The target was a PIN family protein from Acidobacteriota, the toxin component of a toxin-antitoxin system. The binding site was a mostly helical surface, where charged side chains surrounded a few small or hydrophobic ones.

Target sequence: MRFTLDSNILVRAVTSPHGPALRVLDTVLGAHALVLSRFILDEVERVLLYPRLQARYRITPKEAARFAGSLADASHLVEPVVVRPIVLSDPDDDPVLYTAVDGKADVLCTRNIQHCAAPEVRSFCAERGIRVMTDLDVLHDLLGGG

Starting antibody Fv: VH: QVQLQESGAEVMKPGASVKISCKATGYTFTRHLMEWVKQRPGHGLEWIGEIYPKTGSTYYNEKFKGKATFTADTSSNTAYMQLSSLTSEDSAVYYCARTDLFVTYWGQGTTLTVSS VL: DIELTQSPATLSVTPGDSVSLSCRASQSVSEKLHWYQQKSHESPRLLIKYASTLASGIPSRFSGSGSGTDFTLSINSVETEDFGMYFCQQFSDDPDTFGGGTKLEIK

In silico complex, binder last:
């Protein structure tokens, strides 16, 4: 299967090493295809360096760059074209949605369910064979649990 | 496959400058820090510094400030280190290196000899 | 700069022996320490990342332990291919620094 993981999932894989996000990432890298974009990678690198996360997890710019670079090498990178707004409640998420669309993902994995699981977004994705799921949803419904 | 190919060995006179290249293939060049390391017998390994090609940002070990200058050409996927005002203490093997979450990739090394 | 002191400088052993190599940091580096092997005329090879995690493709006879200031690389049953130089590297604080190395040689 082809998975697009939103930046919030990828950041949680670093900050919660015993949580569902890392398990999803490891399984996707090991047995599936990871589909990302420059937008998602830039967001991951930027978010990992938020002062709150640096203070709590001591993530250095070097470590954030290494994580993003390793994801770039391990994924199929697309440069999405946002042809029209779909995530109307937060249009800044459209590049993530179109990463999944242009990359022909089967799953868009995100915890941003307030915006990315809205009825219009789900309908748009369903027409294209894309399921919008959390990391917990992916583990329980697709990857055999935990 | 990740590969780092350095330029060939150099023999230089004191006071000259030299530019060592590191051609990268097999990965997303702009997304990985490129590091430079000096190795001399009796002095072990010394980290010179790093460049992040995505941003052009550099960090230099204080010992090498004014000695080493890093650049990166993202159109040719090549990193460069210039060493200025060469002395016999600059005679060493110089490596480019790239570390990710799984492994560190090293160039083959560039031998620099500085002699009169 | 964080100074890394490796001991012993040289360790002479017979194949089949088990050995431990020490790396001590002048201040805490947490777990941000790598171990490398370097054979004659070769580039270094990563063995252990983040103090204790075996790098990809490295035999299980290698292991690492420690955190903070005291770190150990262990080789269980040394093989003839294991002889060479071993270095630790810290990346907790800039600049990165390396230990002076331990030479593992045949007795």
């Amino acid at each position: 299967m082809r998975f697009t993981l939103d930046s919030n999932i990828l950041v949680r894989a670093v900050t919660s090493p015993h949580g569902p996000a890392l398990r999803v990432l490891d399984t996707v890298l090991g047995a599936h295809a990871l589909v990302l974009s420059r937008f998602i990678l830039d967001e991951v690198e930027r978010v990992l360096l938020y002062p709150r996360l640096q203070a709590r997890y001591r993530i250095t710019p070097k470590e954030a760059a290494r994580f993003a670079g390793s994801l770039a090498d391990a994924s199929h990178l697309v440069e999405p074209v946002v042809v029209r707004p779909i995530v109307l409640s937060d249009p800044d998420d459209d590049p993530v949605l179109y990463t999944a669309v242009d990359g022909k993902a089967d799953v868009l994995c995100t915890r941003n369910i307030q915006h990315c699981a809205a009825p219009e977004v789900r309908s748009f994705c369903a027409e294209r064979g894309i399921r919008v799921m959390t990391d917990l949803d992916v583990l329980h419904d697709l990857l055999g649990g935990g | 496959q990740v590969q780092l190919q350095e330029s060939g060995a150099e023999v230089m006179k004191p006071g000259a400058s030299v530019k060592i290249s590191c051609k990268a293939t097999g990965y997303t060049f702009t997304r990985h820090l490129m590091e430079w390391v000096k190795q001399r017998p009796g002095h072990g390994l010394e980290w010179i510094g790093e460049i992040y090609p995505k941003t052009g940002s550099t960090y230099y070990n204080e010992k090498f400030k004014g000695k080493a200058t890093f650049t990166a050409d993202t159109s040719s996927n090549t990193a460069y280190m210039q060493l200025s005002s060469l002395t016999s203490e600059d005679s060493a093997v110089y490596y480019c290196a790239r570390t990710d979450l799984f492994v560190t990739y090293w160039g083959q090394g560039t031998t620099l000899t500085v002699s009169s | 700069d964080i100074e890394l002191t490796q001991s012993p400088a040289t360790l002479s052993v017979t194949p089949g022996d088990s050995v431990s190599l020490s790396c001590r940091a002048s201040q805490s580096v947490s777990e941000k320490l790598h171990w490398y092997q370097q054979k004659s005329h070769e580039s270094p090879r990563l063995l252990i990342k983040y103090a204790s995690t075996l790098a990809s493709g490295i035999p299980s006879r290698f292991s690492g332990s420690g955190s903070g200031t005291d770190f150990t690389l262990s080789i269980n049953s040394v093989e003839t291919e294991d002889f060479g130089m071993y270095f630790c590297q810290q990346f907790s604080d800039d600049p990165d620094t390396f230990g002076g190395g331990t030479k593992l040689e045949i007795k």

Binder residues are marked HC (heavy chain) or LC (light chain) and numbered sequentially along each chain; unmarked residues belong to the target. Each candidate was compared with the baseline, the best design up to that point. All structures and outcomes were computed, and none was confirmed by experiment.

## HC F102L

HC F102, in CDR-H3, only grazed S70. Our model estimated that HC F102L greatly diminished binding. The candidate could not be placed reliably on the target. So faint a contact does not explain the loss, though the ring may have supported the loop's shape.

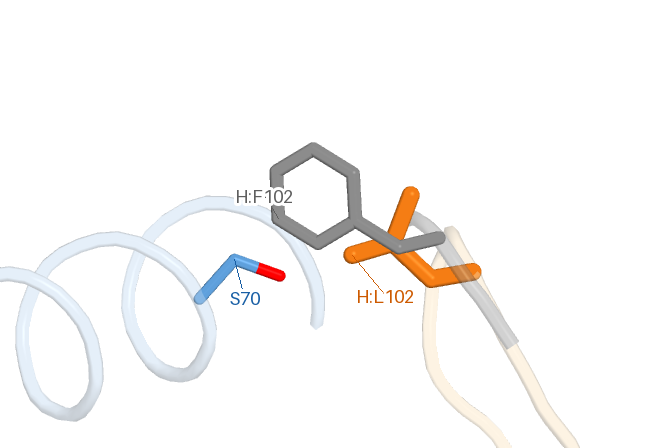
HC F102L is shown near S70, with the old side chain gray, the new one orange and target residues blue. In every panel, a dashed line is a polar contact in that particular model; the text counts only contacts that most of the models share.

## HC L33M

HC L33, in CDR-H1, rested against K62 and A65. For HC L33M, the computed binding call was much weaker than the baseline. No dependable binding geometry emerged. Methionine is also hydrophobic, but its longer, unbranched chain may have fitted this space poorly.

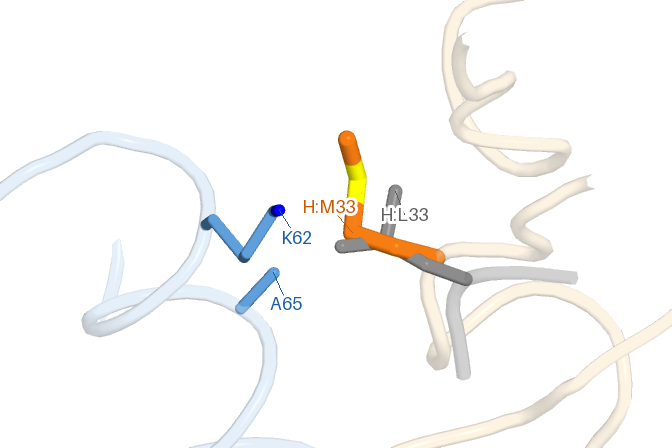
HC L33M is shown with K62 and A65.

## LC D93S

LC D93, in CDR-L3, brushed R58. When LC D93S went into the binder, predicted affinity held about level, and the baseline stayed. The serine made no lasting target contact, suggesting that the acid had contributed little despite the nearby arginine.

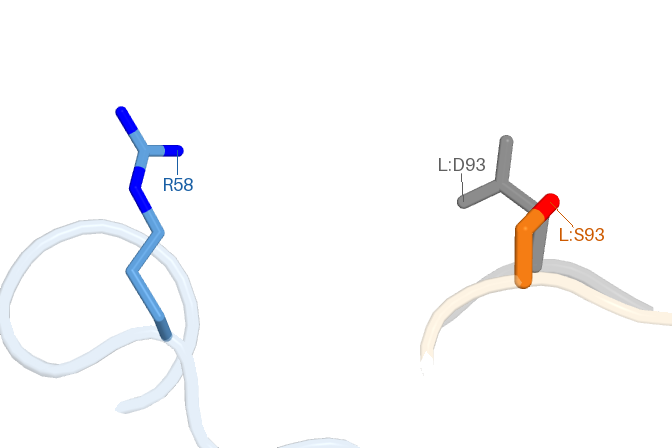
LC D93S is shown with R58.

## HC D100K

HC D100, in CDR-H3, sat close to another negative charge, D73. The model estimated that HC D100K sharply reduced binding. The complex became uncertain, although reversing the charge might have been expected to relieve repulsion. Perhaps the aspartate organized its loop, or lysine repelled nearby HC R98, which formed a salt bridge with D73.

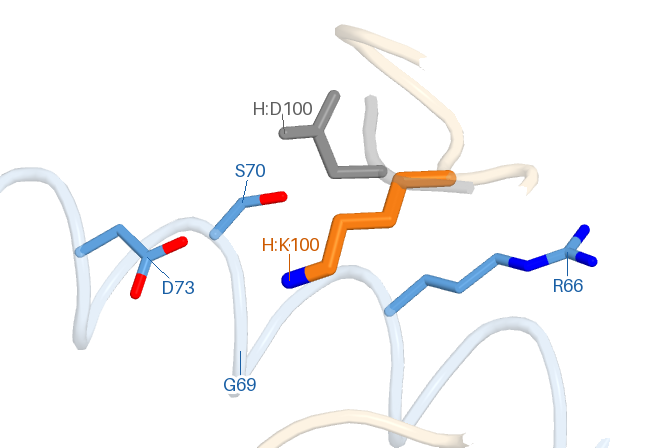
HC D100K is laid onto the earlier design's pose, with R66, G69, S70 and D73.

## HC T99Q

HC T99, also in CDR-H3, lay against R66. The prediction for HC T99Q was weaker binding than the baseline. Yet glutamine kept that contact and added a hydrogen bond to R66, while HC F102 settled against S70. These gains leave the decline unexplained; compact threonine may simply have suited the loop better.

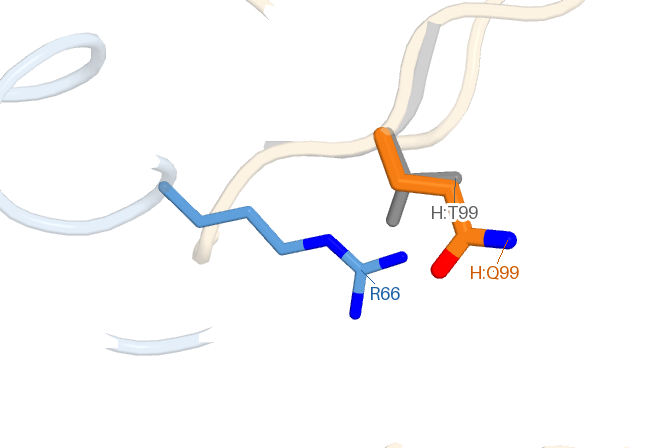
HC T99Q is shown with R66.

## HC L101F

HC L101 nestled against F67 and S70, and its backbone hydrogen-bonded to S70. With HC L101F in the binder, predicted affinity fell steeply. The model found no convincing arrangement for the pair. A rigid ring was plausibly too bulky for the space leucine had occupied.

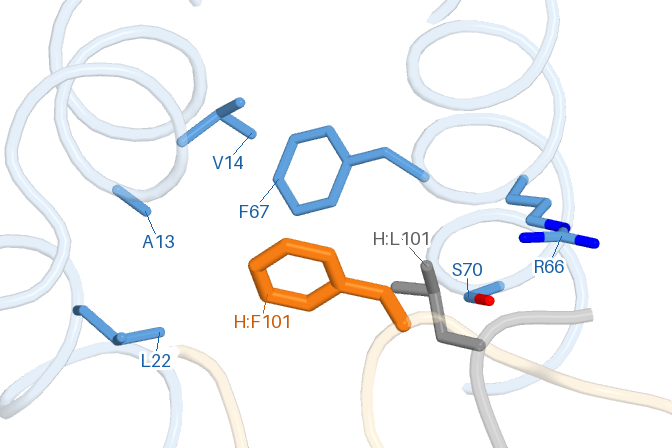
HC L101F is shown with A13, V14, L22, R66, F67 and S70.

## HC L33I

HC L33, still in the baseline, contacted K62 and A65. Our model estimated that HC L33I boosted binding, and this candidate became the baseline. Isoleucine touched the same two residues, so the contacts alone did not explain the gain. Taken with the methionine result, it suggested that shape mattered here, with branching near the backbone giving the best fit.

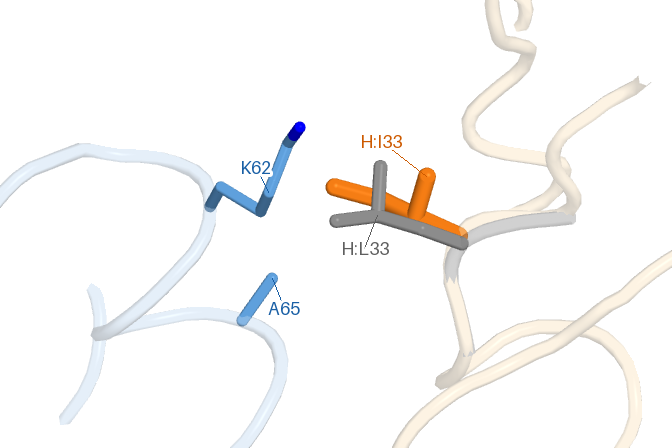
HC L33I is shown with K62 and A65.

## HC R31Y

HC R31, in CDR-H1, formed salt bridges with D42 and E45, hydrogen-bonded to the R38 backbone and lay against L41 and A72. For HC R31Y, the computed call was improved binding, and the edit joined HC L33I in the baseline. Tyrosine gave up the salt bridges but rested against R38, L41 and A72 and hydrogen-bonded to D42. Its broad ring probably covered this partly hydrophobic patch better, while HC K54 still paired with both acids.

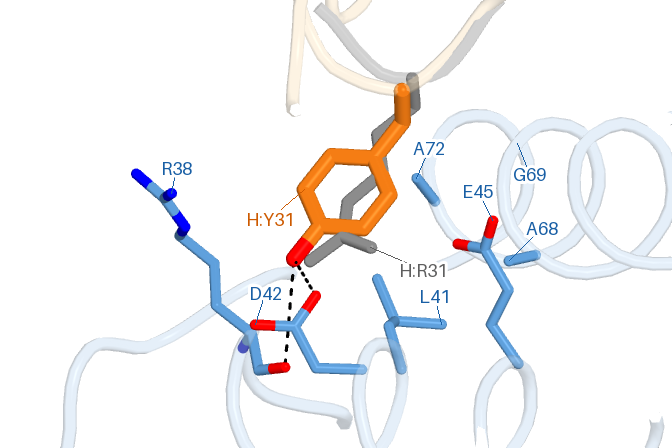
HC R31Y is shown with R38, L41, D42, E45, A68, G69 and A72.

## HC Y31K

HC Y31 now covered R38, L41 and A72, with a hydrogen bond to D42. When HC Y31K was introduced, predicted affinity dropped a long way, so tyrosine stayed. The candidate had no well-defined position on the target. Lysine restored a positive charge but lacked the flat group found in both tyrosine and arginine, which this patch may have needed.

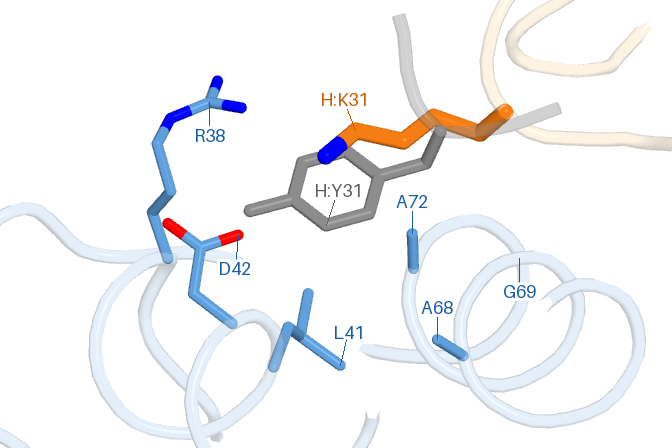
HC Y31K is shown with R38, L41, D42, A68, G69 and A72.

## LC D94Y

LC D94, in CDR-L3, had formed a salt bridge with K62 at the start but made only marginal contact in this baseline. The model estimated that LC D94Y strengthened binding, and the edit was carried forward. Tyrosine lay against K62, probably using its ring to cover the lysine's hydrocarbon stem. The acid may have been dispensable because HC E35, HC E50 and LC D96 could satisfy that charge.

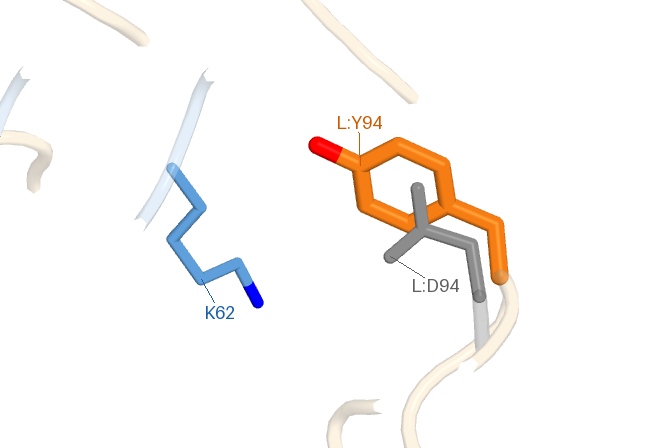
LC D94Y is shown with K62.

## HC S57N

HC S57, in CDR-H2, had no consistent contact with the target. The computed call for HC S57N was essentially unchanged binding, and the baseline stood. Asparagine found no steady partner either, as might be expected for a polar exchange outside the interface.

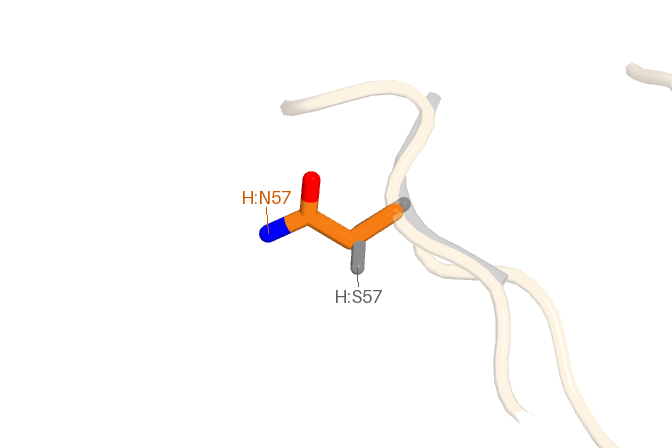
HC S57N is shown with no target residue close enough to draw.

## LC K32R

LC K32, in CDR-L1, hydrogen-bonded to the R58 backbone and lay against E63, forming a salt bridge with it. With LC K32R in place, predicted affinity stayed about the same, so lysine was retained. Arginine reproduced all these interactions, suggesting that either long, positive side chain could serve.

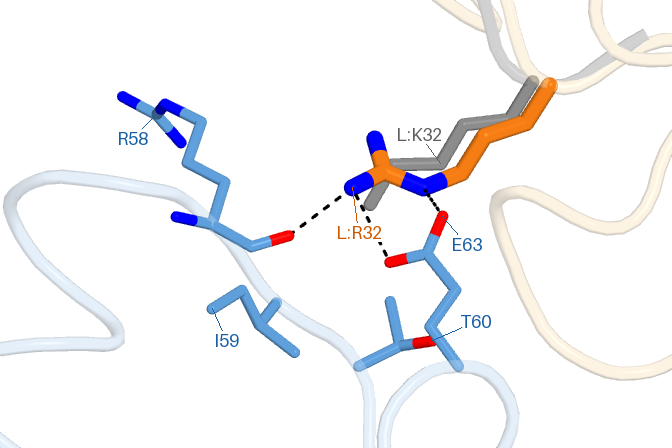
LC K32R is shown with R58, I59, T60 and E63.

## HC Y52D

HC Y52, in CDR-H2, leaned on E45 and A65 and hydrogen-bonded to E45. Our model estimated that HC Y52D severely diminished binding. It could not settle on a trustworthy complex. Aspartate removed the ring and would have put a negative charge near E45, and both changes could have contributed.

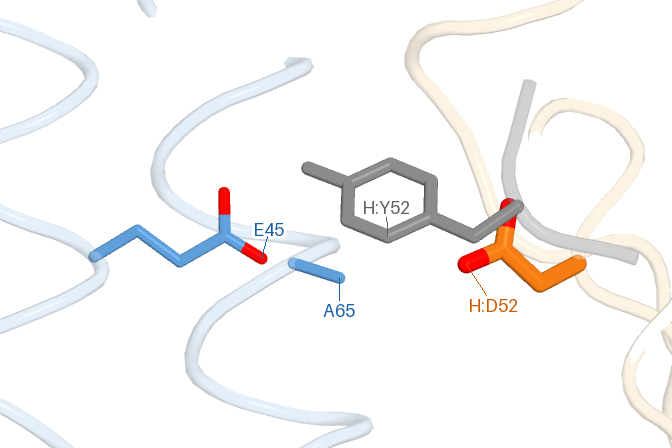
HC Y52D is shown with E45 and A65.

## LC K32F

LC K32 still linked the R58 backbone and E63. For LC K32F, the prediction was far weaker binding than the baseline. Phenylalanine only skimmed R58 and T60. Its ring could supply neither the hydrogen bond nor the salt bridge shared by lysine and arginine, which likely accounted for the loss.

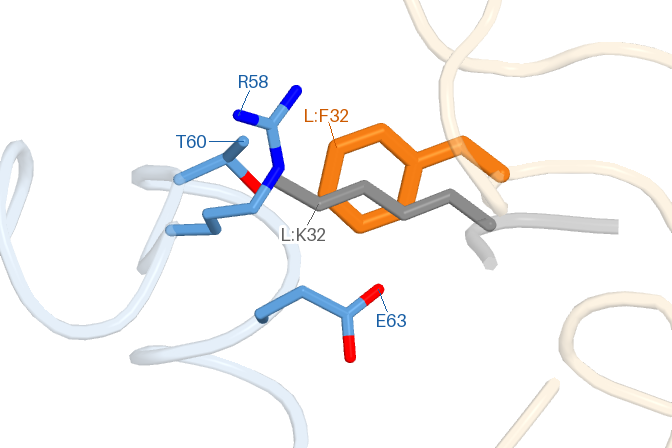
LC K32F is shown with R58, T60 and E63.

## The resulting design and its target

The best design combined HC L33I, HC R31Y and LC D94Y. Its predicted binding was far better than that of the starting antibody, although confidence in the modelled interface was only moderate.

Final sequence: VH: QVQLQESGAEVMKPGASVKISCKATGYTFTYHIMEWVKQRPGHGLEWIGEIYPKTGSTYYNEKFKGKATFTADTSSNTAYMQLSSLTSEDSAVYYCARTDLFVTYWGQGTTLTVSS VL: DIELTQSPATLSVTPGDSVSLSCRASQSVSEKLHWYQQKSHESPRLLIKYASTLASGIPSRFSGSGSGTDFTLSINSVETEDFGMYFCQQFSDYPDTFGGGTKLEIK

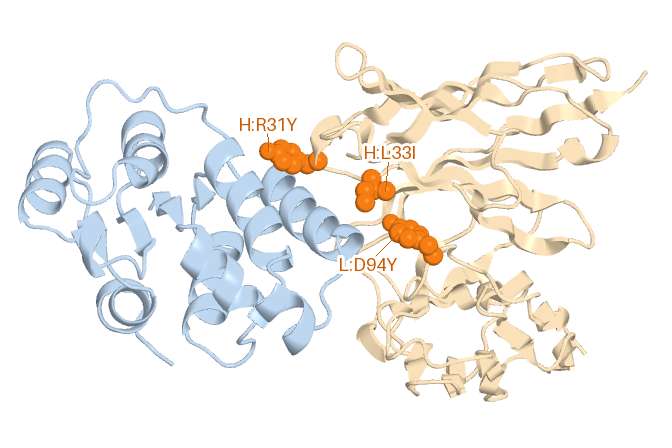
The final complex is shown with the target pale blue, the binder pale orange and side chains that differ from the start as orange spheres.

The predictions favored tyrosine in three places: HC 31 over R38, L41 and A72, HC 52 beside E45 and A65, and LC 94 against K62. They preferred branched hydrophobic side chains of modest size at two others, with isoleucine at HC 33 against K62 and A65, and leucine at HC 101 against F67 and S70. At LC 32, they favored lysine or arginine to reach E63 and the R58 backbone.

Charge pairs completed the modelled interface, although they were not tested by edits. HC E35, HC E50 and LC D96 surrounded K62, and HC E35 also reached R66. HC K54 met D42 and E45, while HC R98 met D73. HC T28 and HC H32 added hydrogen bonds to D73, and LC Y50 added one to E63.

The predictions argued against lysine at HC 31, methionine at HC 33, aspartate at HC 52 and phenylalanine at LC 32. They also favored leaving HC T99 through HC F102 intact, since every edit there lost ground, even those that offered an extra hydrogen bond or an apparently better charge match.